Designing a nanobody against a Fusobacterium Rrf2 family transcriptional regulator

Target sequence: MKLIQESVYGIKLTKYLGILKKGEIANAKDISREVGVSVKFALKILRILRKNKIIESYRGITGGYELKKEEVSVYEIIKALQGDLYIANDFKDKEKELEDEIEKELKKIQEDVINNLKQLKIKKNL

Starting nanobody, numbered sequentially along the chain: QVQLQESGGGLVQAGGSLRLSCAASGNTYGVFVLGWYRQAPGKEREFVAAITGAGITNYADSVKGRFTISRDNAKNTVYLQMNSLKPEDTAVYYCASLLNGYWGQGTQVTVSS

The predicted pose of the binder on its target:
């Protein structure tokens, strides 16, 4: 169960957009500078977040990005950027019954982490 | 590693003012968005104010017009000027790096009526 770099920075980019005042949008250059990544890497993440309807984009010299929703969970961001989190591939299949008590406990731990991530919210306009 | 150290807390009468400071030290590269949260006993920690590396500010509605966040980049320090203090402002005030997850130890602000 590991966050890839895109998910780590996707959470940071989304948090940054949540800090903006009502009516403010941020361009990719400012976002990349404040988050500490290259513009190219920021744009890669921003495209995926937009495709998954987490953020909105506006074209033009005064364009930029903002959160689309009033709130978004950390889980939604992770799922958009890397898919579901699993300790092991065998835990991905919810219909497959695990016979080992350790595997059952690991599956429970996985579900608890996922549920906690669903409760972590990033709010628009603080 | 980044360390955030708050100072300037204390006891003040309602209507009074305090200025909090947060000094950032260590490897501060990439730690640009700084701010303040506060927590009263038995309550959830709440956002107070933030300032970006470019100087863009945002405030919680409850403090807007009374509190001002500012920064001195030469000193790696952010400030929270708190005016027109109310008993409801009584809390431990924490400096935080909003994107990086660093927190200070907190400084107590007590506003007596």
């Amino acid at each position: 169960m590991k966050l890839i770099q895109e998910s780590v920075y996707g959470i940071k980019l989304t948090k940054y957009l949540g800090i903006l005042k009502k009516g403010e949008i941020a361009n990719a250059k400012d976002i990349s500078r404040e988050v500490g990544v290259s513009v190219k890497f920021a744009l890669k993440i921003l495209r995926i977040l937009r495709k998954n309807k987490i953020i909105e984009s506006y074209r033009g010299i005064t364009g930029g990005y903002e959160l689309k929703k009033e709130e978004v969970s950390v889980y939604e961001i992770i799922k958009a950027l890397q898919g579901d989190l699993y300790i092991a591939n065998d835990f991905k299949d919810k219909e497959k019954e695990l016979e080992d008590e350790i595997e059952k406990e690991l599956k429970k731990i996985q579900e608890d982490v996922i549920n906690n991530l669903k409760q972590l919210k990033i709010k628009k306009n603080l | 590693q980044v360390q955030l150290q708050e100072s300037g807390g204390g006891l003040v009468q309602a209507g009074g003012s305090l200025r909090l400071s947060c000094a950032a030290s260590g490897n501060t590269y990439g730690v640009f968005v700084l701010g303040w949260y506060r927590q009263a006993p038995g309550k959830e920690r709440e956002f107070v104010a933030a300032i970006t590396g470019a100087g863009i500010t945002n405030y919680a509605d409850s403090v807007k017009g009374r509190f001002t966040i500012s920064r001195d980049n030469a000193k790696n320090t952010v400030y929270l000027q708190m005016n027109s203090l109310k008993p409801e402002d009584t809390a431990v005030y924490y400096c935080a790096s909003l994107l990086n997850g660093y927190w200070g130890q907190g400084t107590q602000v007590t506003v007596s009526s």

All structures and changes in binding described here are computed predictions, and none has been confirmed by measurement.

1. The starting design is the current lead, and its T52, in CDR2, rests against target Y16. Is predicted binding improved by T52M? Result: It appears not; little changes. Methionine keeps the Y16 contact and also reaches target I19, so a longer, flexible side chain seems to fit here without adding much. The replacement is not kept.

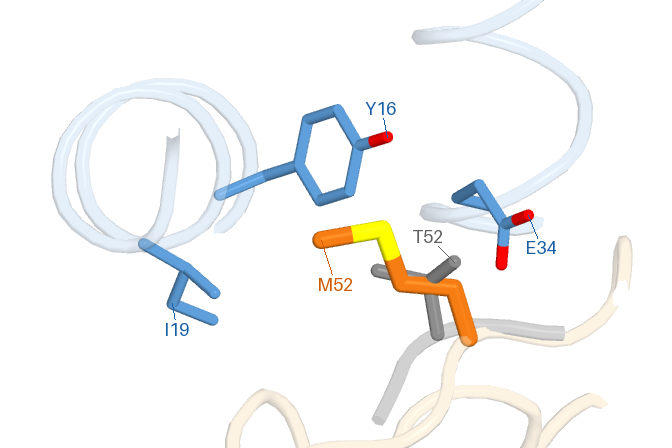
T52M with target Y16, I19 and E34; in the close-ups, the old side chain is gray, the new one orange and the target's residues blue. Throughout, dashed lines are the polar contacts of just the one model drawn; a bond that most other predictions lack is treated as absent in the text.

2. Binder T52 lies against target Y16, while L99, in CDR3, nestles among target K15, Y16 and V35. True or false: T52A with L99T would boost predicted affinity. Result: False; it falls sharply, and no reliable bound arrangement emerges. Both replacements shorten side chains that touch Y16 and may leave a gap, but their effects cannot be separated.

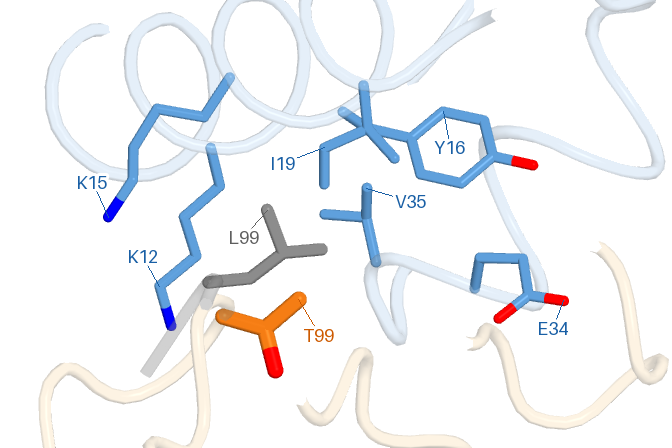
L99T laid onto the earlier design's pose, with target K15, Y16 and V35.

3. L99W alone puts a large aromatic side chain where leucine meets target K15, Y16 and V35. Label this mutant as gain, loss or neutral for predicted binding. Result: Loss, and a large one. The nanobody cannot be placed with confidence. Tryptophan is hydrophobic too, so the likely problem is that its rigid rings do not fit the space leucine fills.

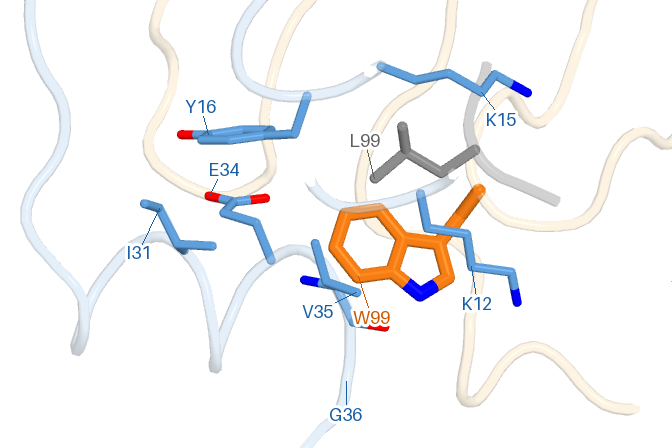
L99W laid onto the earlier design's pose, with target K15, Y16 and V35.

4. L99D brings a negative charge to the same leucine site, beside target K15, Y16 and V35. Is modelled binding improved by this replacement? Result: It appears not; it worsens greatly, leaving no dependable pose. A nearby lysine might seem to invite an acid, but leucine probably uses the nonpolar stem of K15, and burying a carboxylate beside Y16 and V35 would be costly.

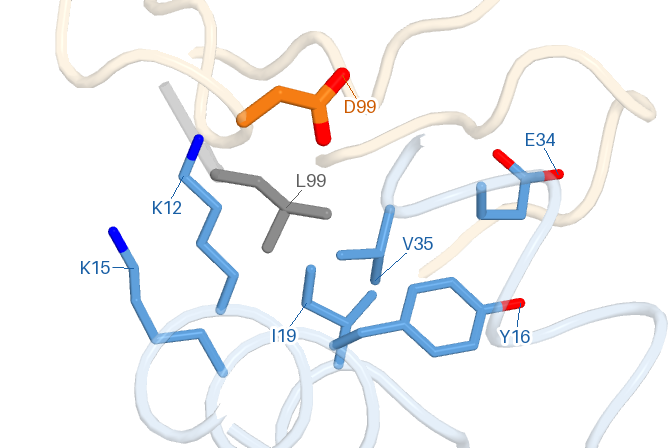
L99D laid onto the earlier design's pose, with target K12, K15, Y16 and V35.

5. Binder F32, in CDR1, leans on target E34. True or false: F32R would raise the expected affinity. Result: True, it goes up. Arginine still touches E34 and adds a hydrogen bond to the backbone of target R33. Elsewhere, binder Y29 meets target G36, binder L99 bonds through its backbone to target K15, and binder N100 hydrogen-bonds to target K12. A long hydrogen-bond donor probably suits this polar helix better than a phenyl ring does. This mutant becomes the current lead.

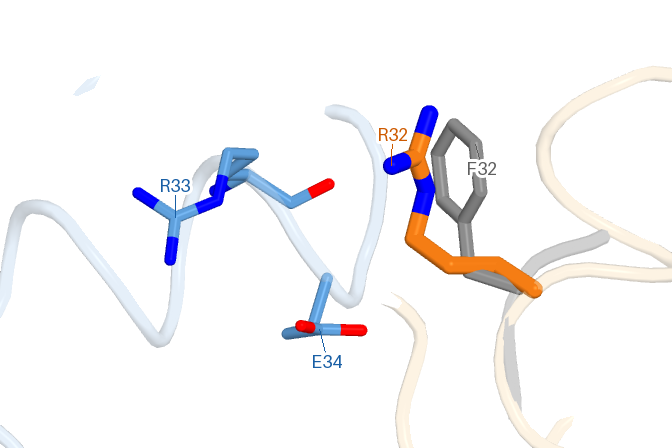
F32R with target R33 and E34.

6. In the current lead, which now carries R32, binder T52 still touches target Y16. Label the T52F mutant as gain, loss or neutral for computed binding. Result: Loss, by a wide margin, with no trustworthy model of the complex. Since methionine is tolerated here, the trouble may be the width and stiffness of the ring, which cannot bend around its neighbours.

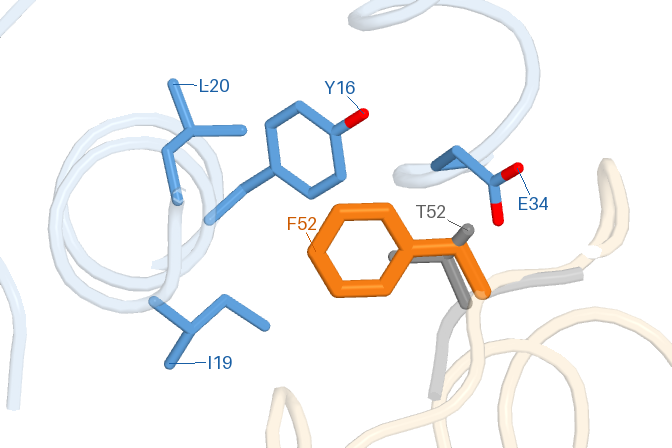
T52F with target Y16, I19, L20 and E34.

7. In CDR2, A50 only grazes target I19, while N58 hydrogen-bonds to the I19 backbone and lies against target K21. Is predicted binding improved by A50M with N58F? Result: It appears not; it becomes far weaker, and the binder's position is uncertain. Phenylalanine cannot make asparagine's side-chain hydrogen bond, which is a plausible cause, although neither replacement is tested alone.

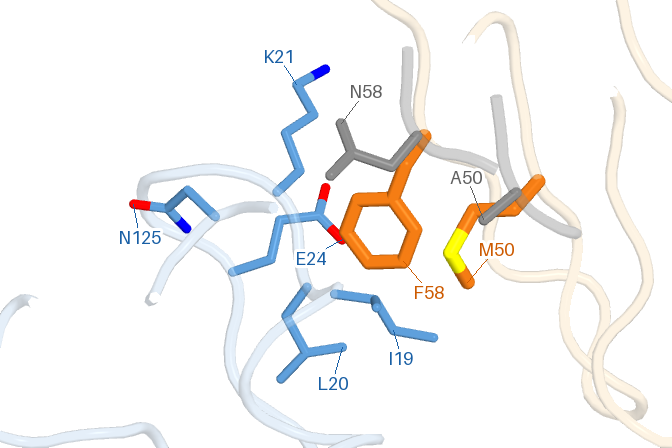
N58F and A50M with target I19, L20 and K21.

8. Also in CDR2, G53 makes a backbone hydrogen bond to target E34, and I56 brushes target Y16 and E24. True or false: G53F with I56Q would boost modelled affinity. Result: True, it rises. F53 keeps the backbone bond and settles against target R33, while Q56 hydrogen-bonds to Y16. Binder R32 loses its contact with E34. Either new interaction could explain the gain, and this mutant alone cannot say which. Both replacements join R32 in the current lead.

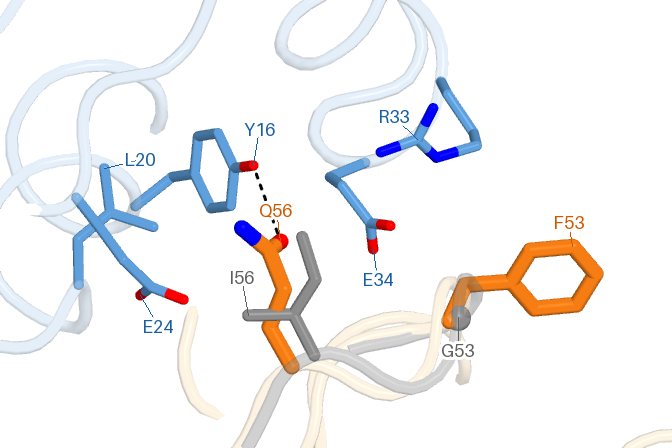
I56Q and G53F with target Y16, E24, R33 and E34.

9. Binder L99 sits among target K15, Y16 and V35 and bonds to K15 through its backbone, while N100 hydrogen-bonds to target K12. Label the mutant combining L99W and N100W as gain, loss or neutral for predicted binding. Result: Loss, a severe one, without a convincing pose. L99W is already very damaging by itself in mutant 3, so little can be concluded about position 100.

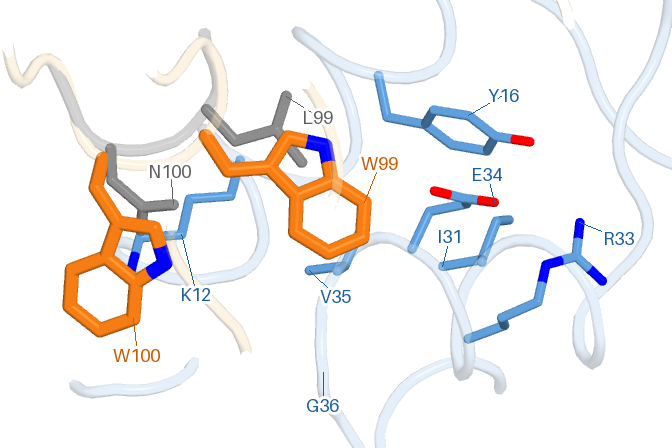
L99W and N100W laid onto the earlier design's pose, with target K12, Y16 and V35.

10. Binder Y29, in CDR1, covers target G36, and L98, in CDR3, touches target I19. Is expected binding improved by Y29S with L98Y? Result: It appears not; it worsens greatly. S29 has no lasting contact with the target. Y98 hydrogen-bonds to target K15 and touches K15, I19 and L126, but binder F53 leaves target R33 and binder N58 shifts from target K21 toward I19. The larger ring may disturb the fit, although the missing Y29 could also be responsible.

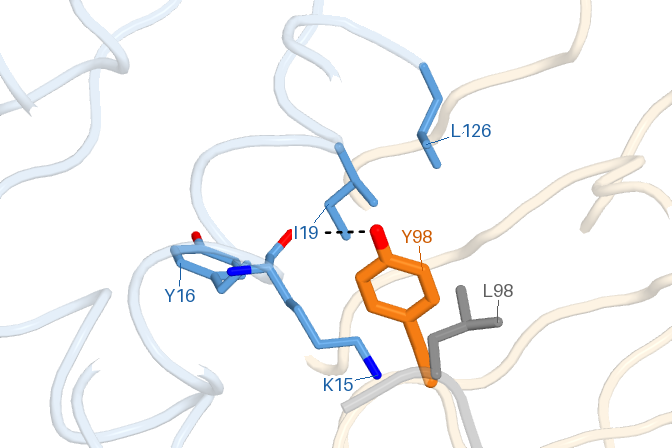
L98Y with target K15, Y16, I19 and L126.

11. Binder A50 lies just within reach of target I19. True or false: A50L would increase predicted affinity. Result: False; it stays about level. L50 now presses against I19, and binder V33 meets target Y16 and I19. However, binder L98 loses I19, Y29 loses target G36, and Q56 loses its bond to Y16. The added bulk seems to trade one set of contacts for another, and the current lead stands.

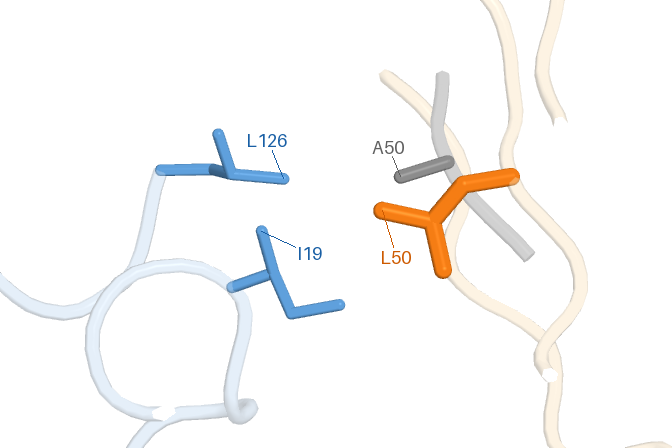
A50L with target I19 and L126.

12. Y29Q replaces the binder ring that rests on target G36 with a flexible amide. Label this mutant as gain, loss or neutral for modelled binding. Result: Loss. Q29 finds no stable partner, and the hydrogen bonds from binder Q56 to target Y16 and from binder N100 to target K12 disappear, although binder T57 gains a backbone bond to target K21. Glycine leaves its backbone exposed, and a flat ring probably covers that surface better than glutamine can.

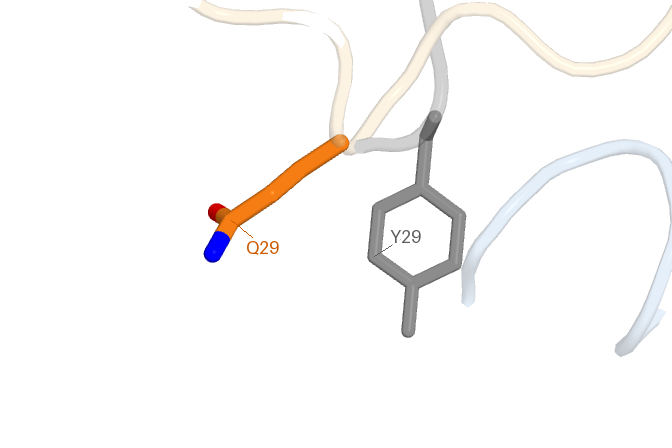
Y29Q, with the old binder laid onto the new pose and no target residue near enough to draw.

13. Binder F53 lies against target R33 and bonds through its backbone to target E34. Is computed binding improved by restoring glycine with F53G? Result: It appears not; it is essentially unchanged. The backbone bond survives, and binder R32 now touches E34 and R33, at the price of bringing two positive charges close together. The ring therefore looks dispensable, which points to I56Q as the main source of the gain in mutant 8. The current lead keeps F53.

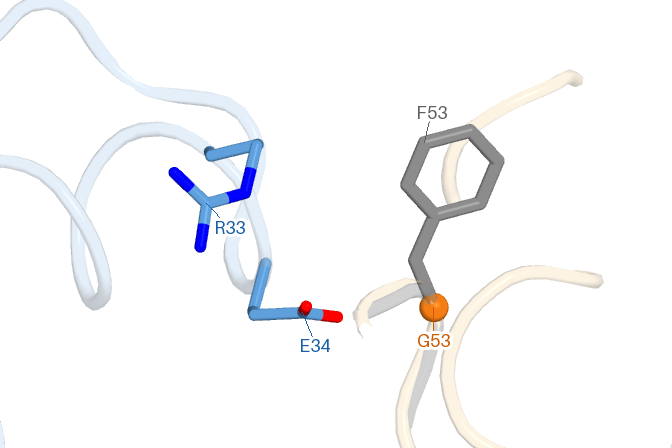
F53G with target R33 and E34.

14. Binder N58 bonds to the backbone of target I19 and touches target K21, while L99 contacts target K15, Y16 and V35. True or false: N58K with L99I would boost predicted affinity. Result: False; it drops steeply. K58 bonds to the backbones of target I19 and L20 and touches I19 and L126, but leaves K21. I99 keeps K15 and Y16 but exchanges V35 for target K12. Binder Q56 and N100 lose their hydrogen bonds, and L98 loses I19. Isoleucine's different branching or lysine's length and charge could each upset the fit.

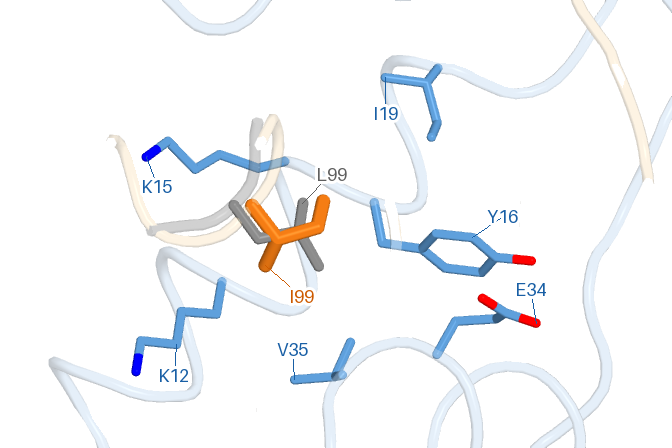
L99I with target K12, K15, Y16 and V35.

15. Y29S, this time alone, shortens the binder side chain that covers target G36. Label this mutant as gain, loss or neutral for expected binding. Result: Loss. Like glutamine, serine makes no steady contact, and the Q56 bond to target Y16 and the N100 bond to target K12 are again lost. The ring may help steady the whole pose. The drop is smaller than in mutant 10, suggesting that L98Y does further harm there despite its extra contacts.

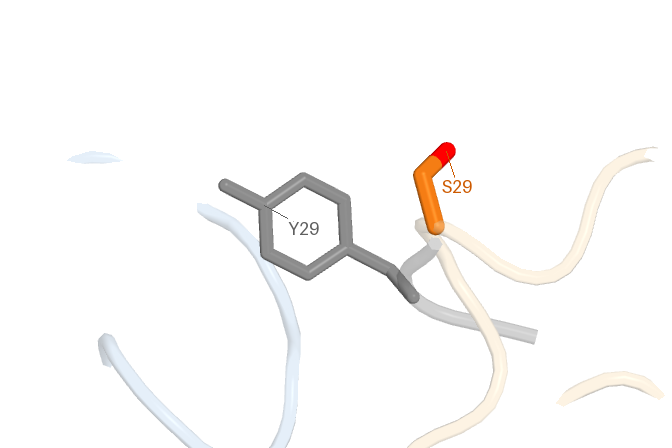
Y29S, with the old binder laid onto the new pose and no target residue near enough to draw.

16. Binder F53 and A54 both touch target R33 and make backbone hydrogen bonds to target E34. Is predicted binding improved by F53A with A54W? Result: It appears not; it worsens greatly, and no credible bound pose remains. Because removing the ring at 53 is tolerated in mutant 13, suspicion falls on W54, which may push the loop away from E34, though it is not tested alone.

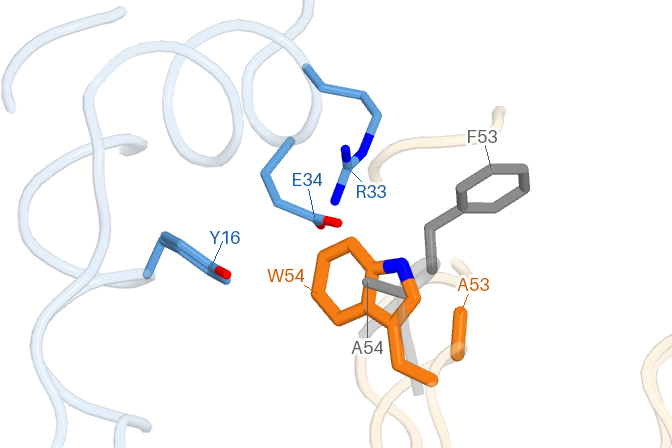
A54W and F53A with target Y16, R33 and E34.

The best design overall is mutant 8, carrying F32R, G53F and I56Q. It is predicted to bind far better than the starting nanobody, with moderate confidence in the modelled interface.

Final sequence: QVQLQESGGGLVQAGGSLRLSCAASGNTYGVRVLGWYRQAPGKEREFVAAITFAGQTNYADSVKGRFTISRDNAKNTVYLQMNSLKPEDTAVYYCASLLNGYWGQGTQVTVSS

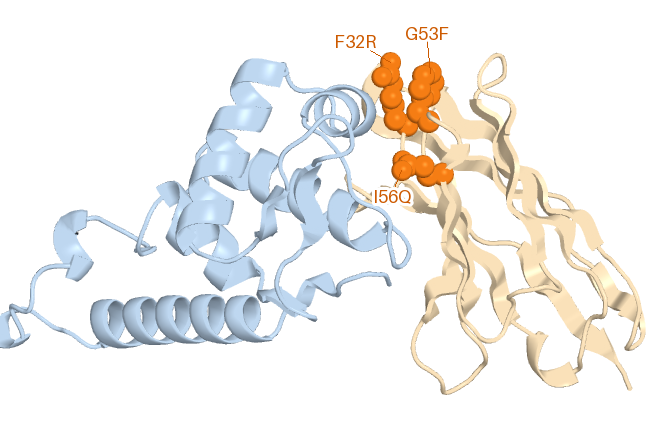
The whole final complex, with the target pale blue, the binder pale orange and the side chains that differ from the start as orange spheres.

For this target, the predictions favor close-fitting hydrophobic side chains surrounded by hydrogen bonds. Leucine is preferred at binder position 99, against target K15, Y16 and V35, and every mutant that replaces it fares far worse. Beside it, binder L98 covers target I19, framework F47 meets target L126, and Y29 supplies a ring over target G36.

The favored polar partners are binder R32 for the backbone of target R33 and binder Q56 for target Y16. N58 and N100 add bonds to the target's I19 backbone and K12, although neither is tested alone. Binder positions 53 and 54 hold target E34 through their backbones, with glycine or phenylalanine acceptable at 53 and alanine the safer choice at 54.

The predictions argue against tryptophan or aspartate at binder position 99, phenylalanine at 52, and serine or glutamine at 29. Paired replacements also cast doubt on large rings at 54, 58 and 98. Methionine at 52 and leucine at 50 are tolerated but bring no predicted benefit, so an extra contact is not enough reason to make a replacement.